The target is a eukaryotic acylphosphatase: METGGGDCVSRGAGQDLVAVVFEVHGRVQGVFFRVHTQEHAQHLGLTGWVQNMPGGTVKGEAEGPSAQVEKMLHWLRHVGSPQSRIDQLDILEKKSIAQRNYSSFEIIRKKRA

The starting antibody Fv, with heavy (HC) and light (LC) chains each numbered sequentially, is: VH: QVQLVQSGAEVKKPGSSVKVSCKASGGSLKHLPVSWVRQAPGQGLEWMGWIIPPFGLTNYAQKFQGRVIITADESSNTAYMELNSLKSEDTAVYYCAKKIYEPADGGDDDNYKIDVIWGQGTMVTVSS VL: DIVLTQTPLSLPVSLGDQASISCRSSQSLLDSDDDNQLHWYLQKPGQSPKLLIYKASNRASGVPDRFSGSGSGTDFTLKISRVEAEDLGVYFCSQTLPGSPVTFGAGTKLELK

In silico complex, binder last:
């Protein structure tokens, strides 16, 4: 049985909202990393996006309460999808925000060039 | 692939508690939530809650809030559901379940199949 | 909670019949990826539920092609083109829309006339 949502934690209508831009290195493409990322972000009540990058990494942005964002970062650094190997998590930007820029957590698919 | 094996049937008195285990093999419980669902005899399915093991994060259906505790032990790859203050209407088969993603034809993470793996069920009978 | 209403609750058939089961949702089950988070399970007597169809129309592995799902938003249908003896049991729809608790329909018992 899969879960229906991540709303045991509210979507962060209060103070303490942060946004983090991250990039994950390793064997993280072709291993369902993005769908697992999206599911966990949704369960944590986070918004943002995640995307496979041309160089083989996974990049994204997560917005929400600081505590929940830290849980997401822990997952990205230490857990990942079953077949992934996480070599490194880079935090490219981390900042406090007054309100969210995204209404959901989405997987970004690039247009084919 | 992933299999979920639950603890054996239990007979309980009203007012007591039960703790059902769900041990995974062929894959780790840590990568996606583990859900608990019950089914009273002759009745439909009722979702009780889930846990995301690495977060220790739980979500309980409102009906069970305050009576259910879902936990997980990563070292033994086992999830647990404890239901307290048992009543006769808690007589049911209790299941654990977990979603998995599988490769589909075409072979990338945008082209996948989903399955849900269920434990065999644990009958809990509550009678005086 | 999102209410799923299945009709009929009992569906008597002869082997070889076509069967059709409806599931209606109290709200749209389209997520932000435009996937319908509506799934179908079969529970045979004495067994755990087994996933048949996920996201309205996709067959799970090992599910025969006589099973098909259709619908979008709030109205969904499961069809069995030619009922076989192993298809008898109770069919449930379930929804996993992010942000909501998981719910199930009450079930449709497929049984011999």
């Amino acid at each position: 049985m899969e879960t229906g949502g991540g709303d045991c934690v509210s979507r962060g209508a209060g103070q303490d909202l942060v946004a983090v831009v991250f990039e994950v290195h390793g064997r993280v493409q072709g291993v369902f990393f993005r769908v697992h990322t999206q599911e966990h972000a949704q369960h944590l009540g986070l918004t943002g996006w995640v995307q496979n990058m041309p160089g083989g990494t996974v990049k994204g942005e997560a917005e929400g309460p600081s505590a929940q964002v830290e849980k997401m970062l822990h997952w990205l650094r230490h857990v990942g999808s079953p077949q992934s190997r996480i070599d490194q998590l880079d935090i490219l930007e981390k900042k406090s925000i007054a309100q969210r820029n995204y209404s959901s957590f989405e997987i970004i698919r690039k247009k084919r060039a | 692939q992933v299999q979920l094996v639950q603890s054996g049937a239990e007979v309980k008195k009203p007012g007591s508690s039960v703790k059902v285990s769900c041990k995974a093999s062929g894959g780790s419980l840590k990568h996606l939530p583990v859900s608990w669902v019950r089914q009273a005899p002759g009745q439909g399915l009722e979702w009780m809650g889930w846990i995301i093991p690495p977060f220790g994060l739980t979500n309980y259906a409102q009906k069970f809030q305050g009576r259910v505790i879902i936990t997980a032990d990563e070292s033994s790859n086992t999830a647990y559901m404890e239901l307290n203050s048992l009543k006769s209407e808690d007589t049911a088969v209790y299941y654990c379940a977990k979603k998995i993603y599988e490769p589909a034809d075409g072979g990338d993470d945008d082209n996948y199949k989903i399955d849900v793996i269920w434990g065999q069920g644990t009958m809990v009978t509550v009678s005086s | 909670d999102i209410v799923l209403t299945q009709t009929p609750l009992s569906l008597p058939v002869s082997l070889g019949d076509q069967a059709s089961i409806s599931c209606r949702s109290s709200q749209s089950l389209l997520d932000s990826d435009d996937d319908n988070q509506l799934h179908w399970y079969l529970q045979k007597p004495g067994q755990s539920p087994k996933l048949l169809i996920y996201k309205a129309s996709n067959r799970a592995s090992g599910v025969p092609d006589r099973f098909s799902g259709s619908g979008s938003g709030t109205d969904f249908t499961l069809k069995i083109s030619r009922v076989e003896a192993e298809d008898l049991g109770v069919y449930f729809c379930s929804q996993t829309l992010p942000g909501s608790p998981v719910t199930f329909g009450a079930g449709t018992k497929l049984e011999l006339k």

All structures and binding effects here are model predictions, and experiments could show something different.

The first step is HC F55L in CDR-H2, where the phenylalanine rests against target H40, L44, K71 and W75. In silico it is level with the starting design, which remains the reference. Leucine loses H40 but keeps the other contacts, so a smaller hydrophobic side chain seems adequate here.

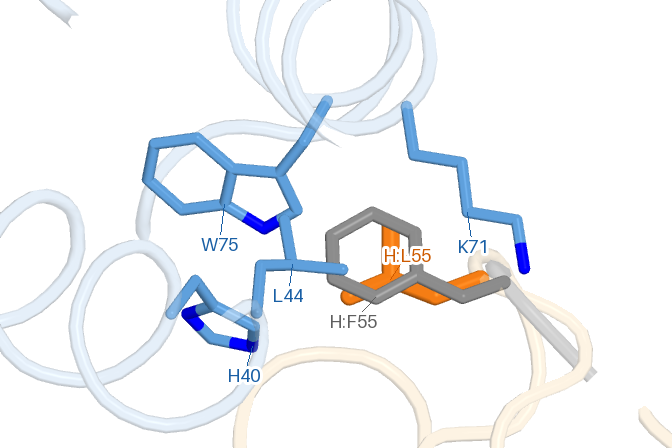
HC F55L beside target H40, L44, K71 and W75, with the old side chain gray, the new one orange and target residues blue. Dashes in these pictures mark polar contacts in a single prediction; some don't hold up in repeat predictions, and the text doesn't count them.

HC P103Y replaces a CDR-H3 proline that touches target F32. The variant outperforms the reference in silico and takes its place. Tyrosine keeps the F32 contact and hydrogen-bonds to target Q83 and the G30 backbone, while HC D110 loses its packing against target R109. The gain may come from setting an aromatic ring against this loop, from the new bonds, or both.

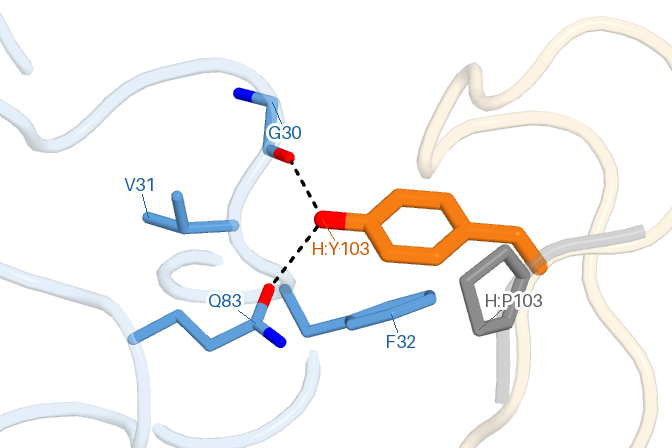
HC P103Y with target G30, V31, F32 and Q83.

Next comes LC G99D, at a CDR-L3 glycine that only grazes target G4. The computed result is essentially unchanged, and the edit is not kept. The aspartate finds no lasting partner, which suggests a peripheral position.

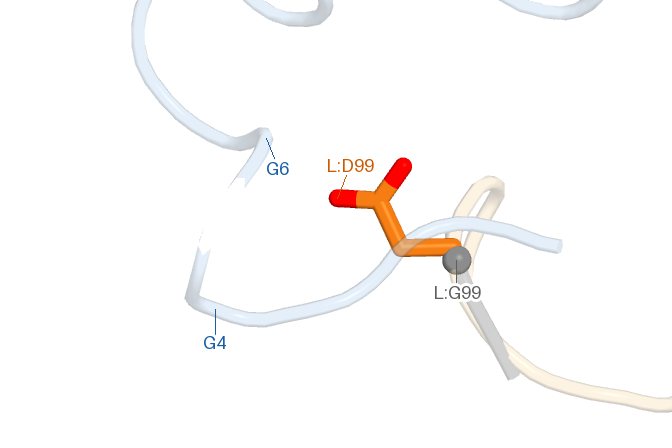
LC G99D near target G4 and G6.

HC K30I + Y103P changes a CDR-H1 lysine lying against target V79 and removes the tyrosine that contacts target G30, F32 and Q83. This pair underperforms in silico and is dropped. Isoleucine still meets V79, though HC P54 no longer does, and the restored proline touches only F32. Undoing the earlier gain probably explains the decline, leaving the effect of HC K30I unknown.

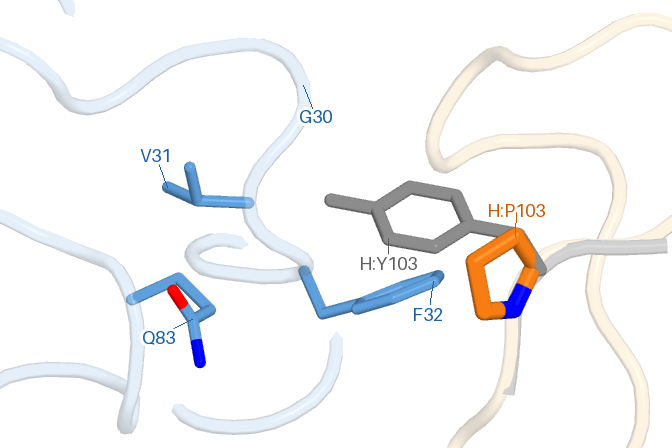
HC Y103P with target G30, V31, F32 and Q83.

HC Y103W + D109K alters the same tyrosine and a CDR-H3 aspartate. In the reference, that aspartate lies along the target's G30–F32 loop, hydrogen-bonds to its backbone and forms a salt bridge with target R34. In silico the variant underperforms by a wide margin, so the reference stands. Tryptophan touches G30 and F32 without the tyrosine's hydrogen bonds, and lysine makes no stable contact. A positive charge is a poor match for backbone NH groups and an arginine, although the tryptophan may share the blame.

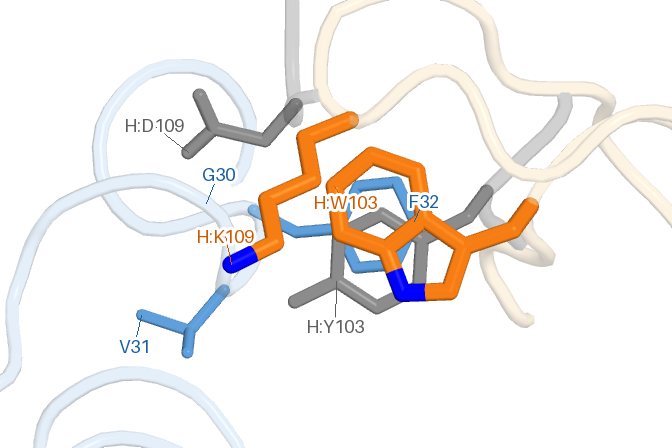
HC Y103W + D109K with target G30, V31 and F32, the old binder overlaid on the new pose.

HC H31N edits a CDR-H1 histidine that touches target S81 and P82, hydrogen-bonds to the G80 backbone and makes a backbone hydrogen bond with H40. It underperforms the reference in silico and is set aside. Asparagine keeps the G80 bond, contacts target H36 and hydrogen-bonds to W75, but gives up the rest. HC K30 also loses target V79, and HC F55 loses K71. In this background, the new contacts apparently fail to cover those losses.

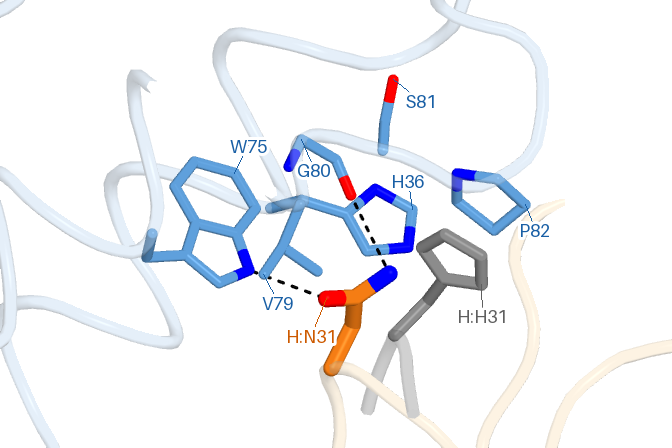
HC H31N with target H36, W75, V79, G80, S81 and P82.

The next step, HC P54V + LC P98I, replaces a CDR-H2 proline against target V79 and a CDR-L3 proline that brushes target G4. Together the edits outperform in silico, and both enter the reference. Valine reaches target W75 as well as V79, and isoleucine settles against Q42 and H43, while HC Y101 stops packing against E39. Broader nonpolar contact with the helices is a plausible cause, but the credit cannot be divided between the edits.

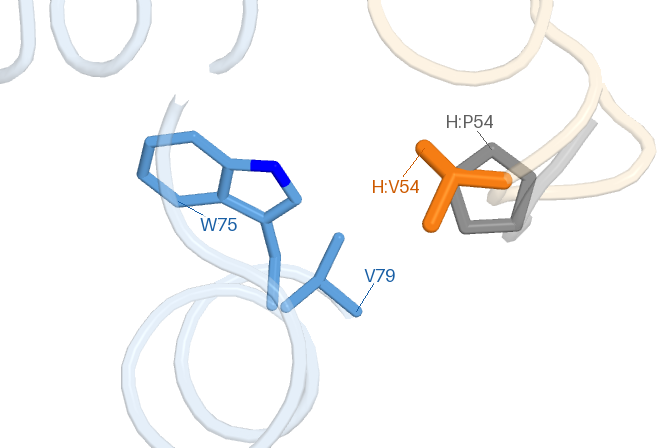
HC P54V with target W75 and V79.

HC D109A removes the carboxylate that engages target R34 and the G30–F32 backbone. The edit underperforms in silico and is discarded. Alanine retains only a contact with G30. Since the aspartate is changed alone this time, the result supports a real role for its hydrogen bonds and salt bridge in the modelled interface.

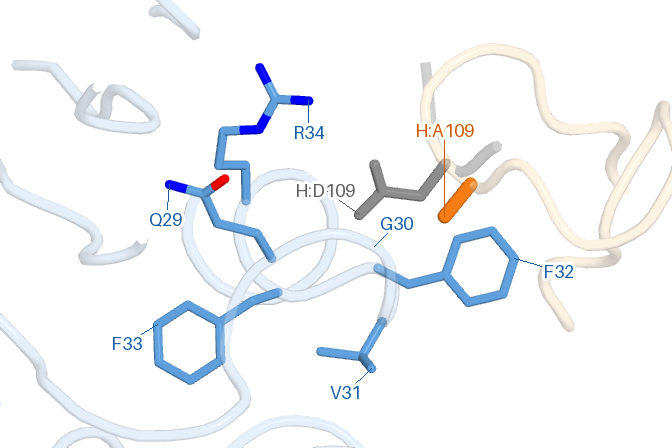
HC D109A with target Q29, G30, V31, F32, F33 and R34.

In CDR-H1, HC P33H replaces a proline resting on target H43. The design ties with the reference in silico and is not carried forward. Histidine only skims target E39 and H43, and the pose shifts: HC H31 loses its backbone bond with target H40, while HC D110 regains packing against R109. These changes may roughly cancel.

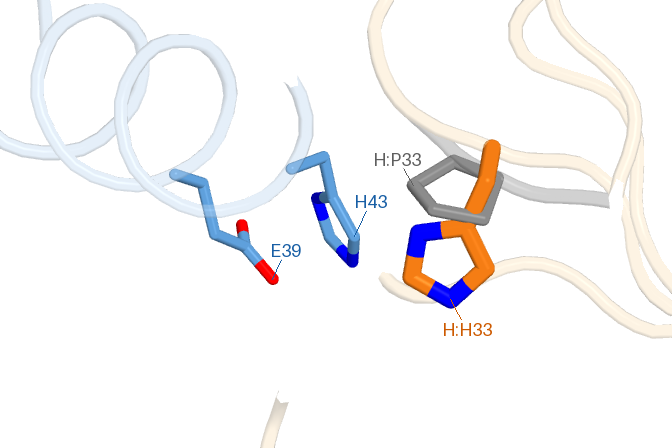
HC P33H with target E39 and H43.

HC H31N is now made on the reference carrying HC V54 and LC I98, where the histidine bonds to target H40 and G80 and touches P82. Here it outperforms in silico and is adopted. Asparagine again bonds to target W75 and the G80 backbone, and lies against both H36 and H40. HC L32 now contacts H40 and takes over the backbone bond to it, and HC L57 reaches target H43. The contacts lost earlier at HC K30 and HC F55 survive. The intervening proline replacements probably let the loops accommodate asparagine differently, which shows why an edit can be worth retesting after its surroundings change.

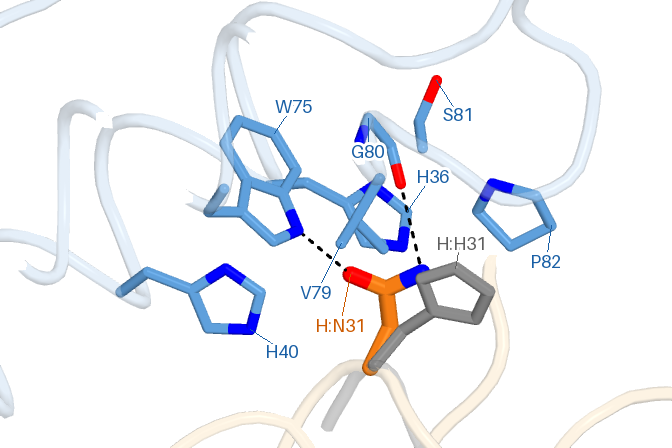
HC H31N with target H36, H40, W75, V79, G80, S81 and P82.

LC D34G + G99N changes positions in CDR-L1 and CDR-L3 that have no persistent hold on the target. Performance in silico stays about the same, and neither edit is kept. The new residues also make no lasting contact, and the return of HC Y101 packing against target E39 brings no evident benefit.

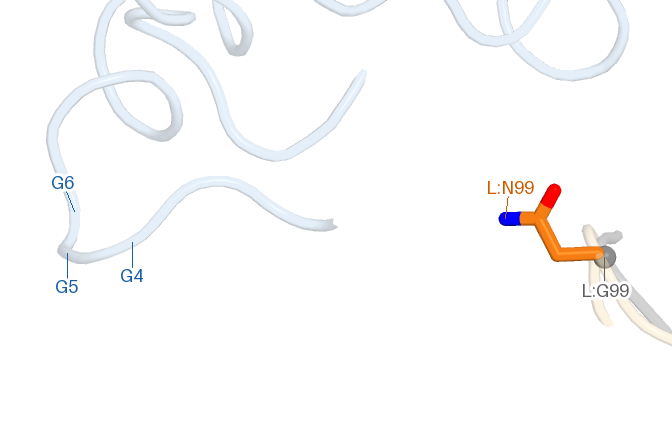
LC G99N near target G4, G5 and G6.

HC L32S + Y101M involves two residues facing the same helix. The CDR-H1 leucine lies against target H36, E39 and H40, with a backbone bond to H40, while the CDR-H3 tyrosine covers F32, V35 and H36 and hydrogen-bonds to E39. The combination underperforms in silico, leaving the reference as it is. Serine disengages, and HC N31 loses H40 too. Methionine keeps the tyrosine's packing partners but not the E39 bond. Loss of the leucine's bulk looks the likelier cause, though neither edit is tested alone.

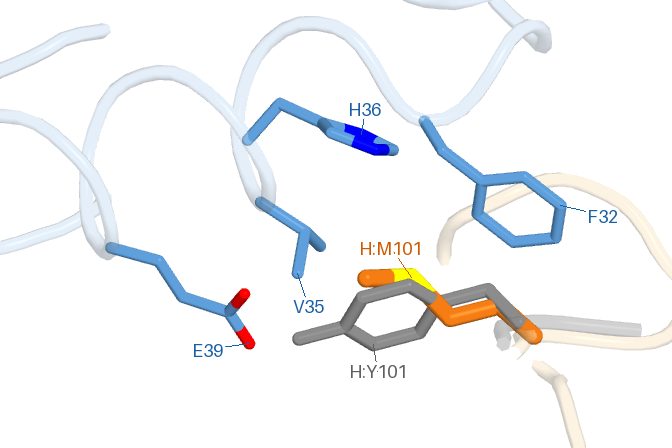
HC Y101M with target F32, V35, H36 and E39.

HC Y103F strips the hydroxyl from the tyrosine, which at this point touches target F32 and bonds to the G30 backbone. It matches the reference in silico, and tyrosine is retained. Phenylalanine keeps only the F32 contact, suggesting that the ring matters more than the hydrogen bond.

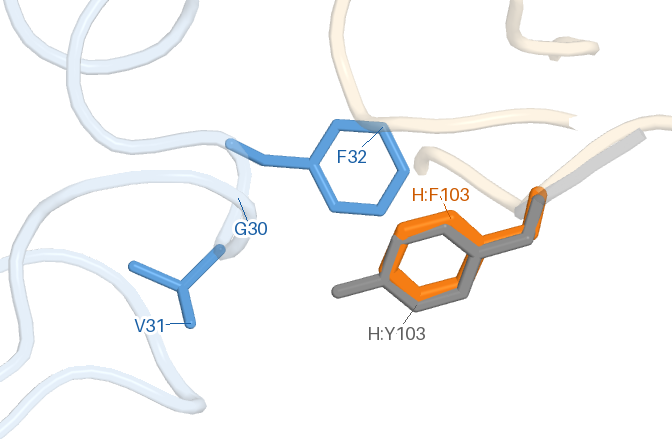
HC Y103F with target G30, V31 and F32.

HC Y101F + LC I98V trims the tyrosine that covers target F32, V35 and H36 and bonds to E39, along with the isoleucine against Q42 and H43. No clear difference emerges in silico, so the reference holds. Phenylalanine keeps the packing and touches E39 without bonding to it, and valine retains only Q42. The E39 hydrogen bond and this H43 contact both appear dispensable.

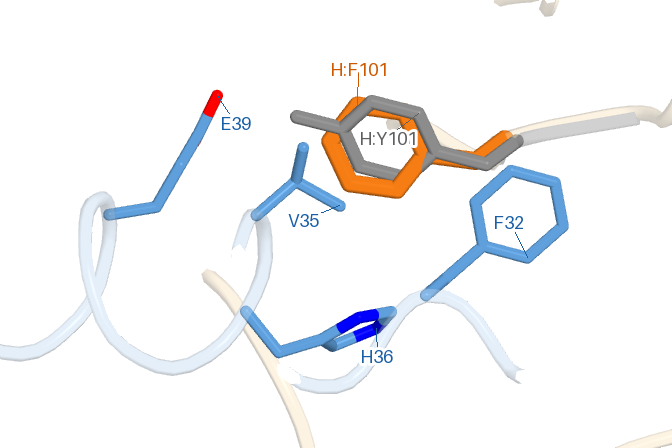
HC Y101F with target F32, V35, H36 and E39.

The best design carries HC H31N + P54V + P103Y and LC P98I. It far outperforms the start in silico, and its interface is predicted with confidence.

Its sequence is: VH: QVQLVQSGAEVKKPGSSVKVSCKASGGSLKNLPVSWVRQAPGQGLEWMGWIIPVFGLTNYAQKFQGRVIITADESSNTAYMELNSLKSEDTAVYYCAKKIYEYADGGDDDNYKIDVIWGQGTMVTVSS VL: DIVLTQTPLSLPVSLGDQASISCRSSQSLLDSDDDNQLHWYLQKPGQSPKLLIYKASNRASGVPDRFSGSGSGTDFTLKISRVEAEDLGVYFCSQTLIGSPVTFGAGTKLELK

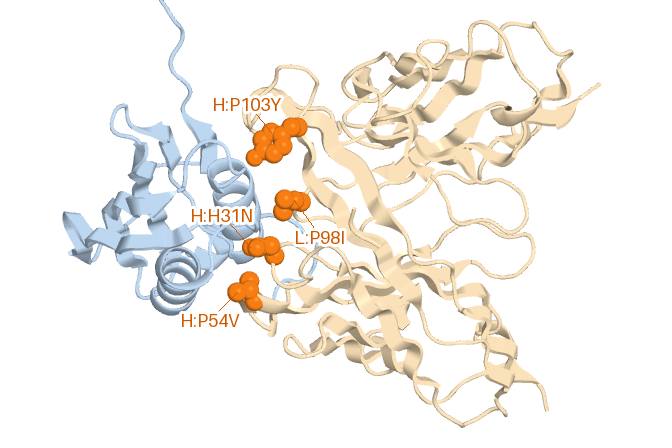
The final complex, with the target pale blue, the binder pale orange and side chains that differ from the start as orange spheres.

The predictions favor a binder that pairs a polar anchor with broad hydrophobic cover. At the target's G30–R34 segment, that means aspartate at HC 109 for the backbone and R34, with tyrosine or phenylalanine at HC 103 against F32. Along target V35–H43, they favor keeping leucine at HC 32 and an aromatic ring at HC 101, with isoleucine or valine at LC 98. Around target W75 and V79, valine at HC 54 and phenylalanine or leucine at HC 55 fit well, and asparagine at HC 31 helps only once HC V54 and LC I98 are present. The salt bridges from HC K99 to target E39 and from HC D110 to target R34 and R109 are present but untested.

The changes to avoid are removing or reversing the charge at HC 109, restoring proline at HC 103 and, probably, shrinking HC 32 to a small polar residue. The edits tried at LC 34 and LC 99 offer no predicted gain.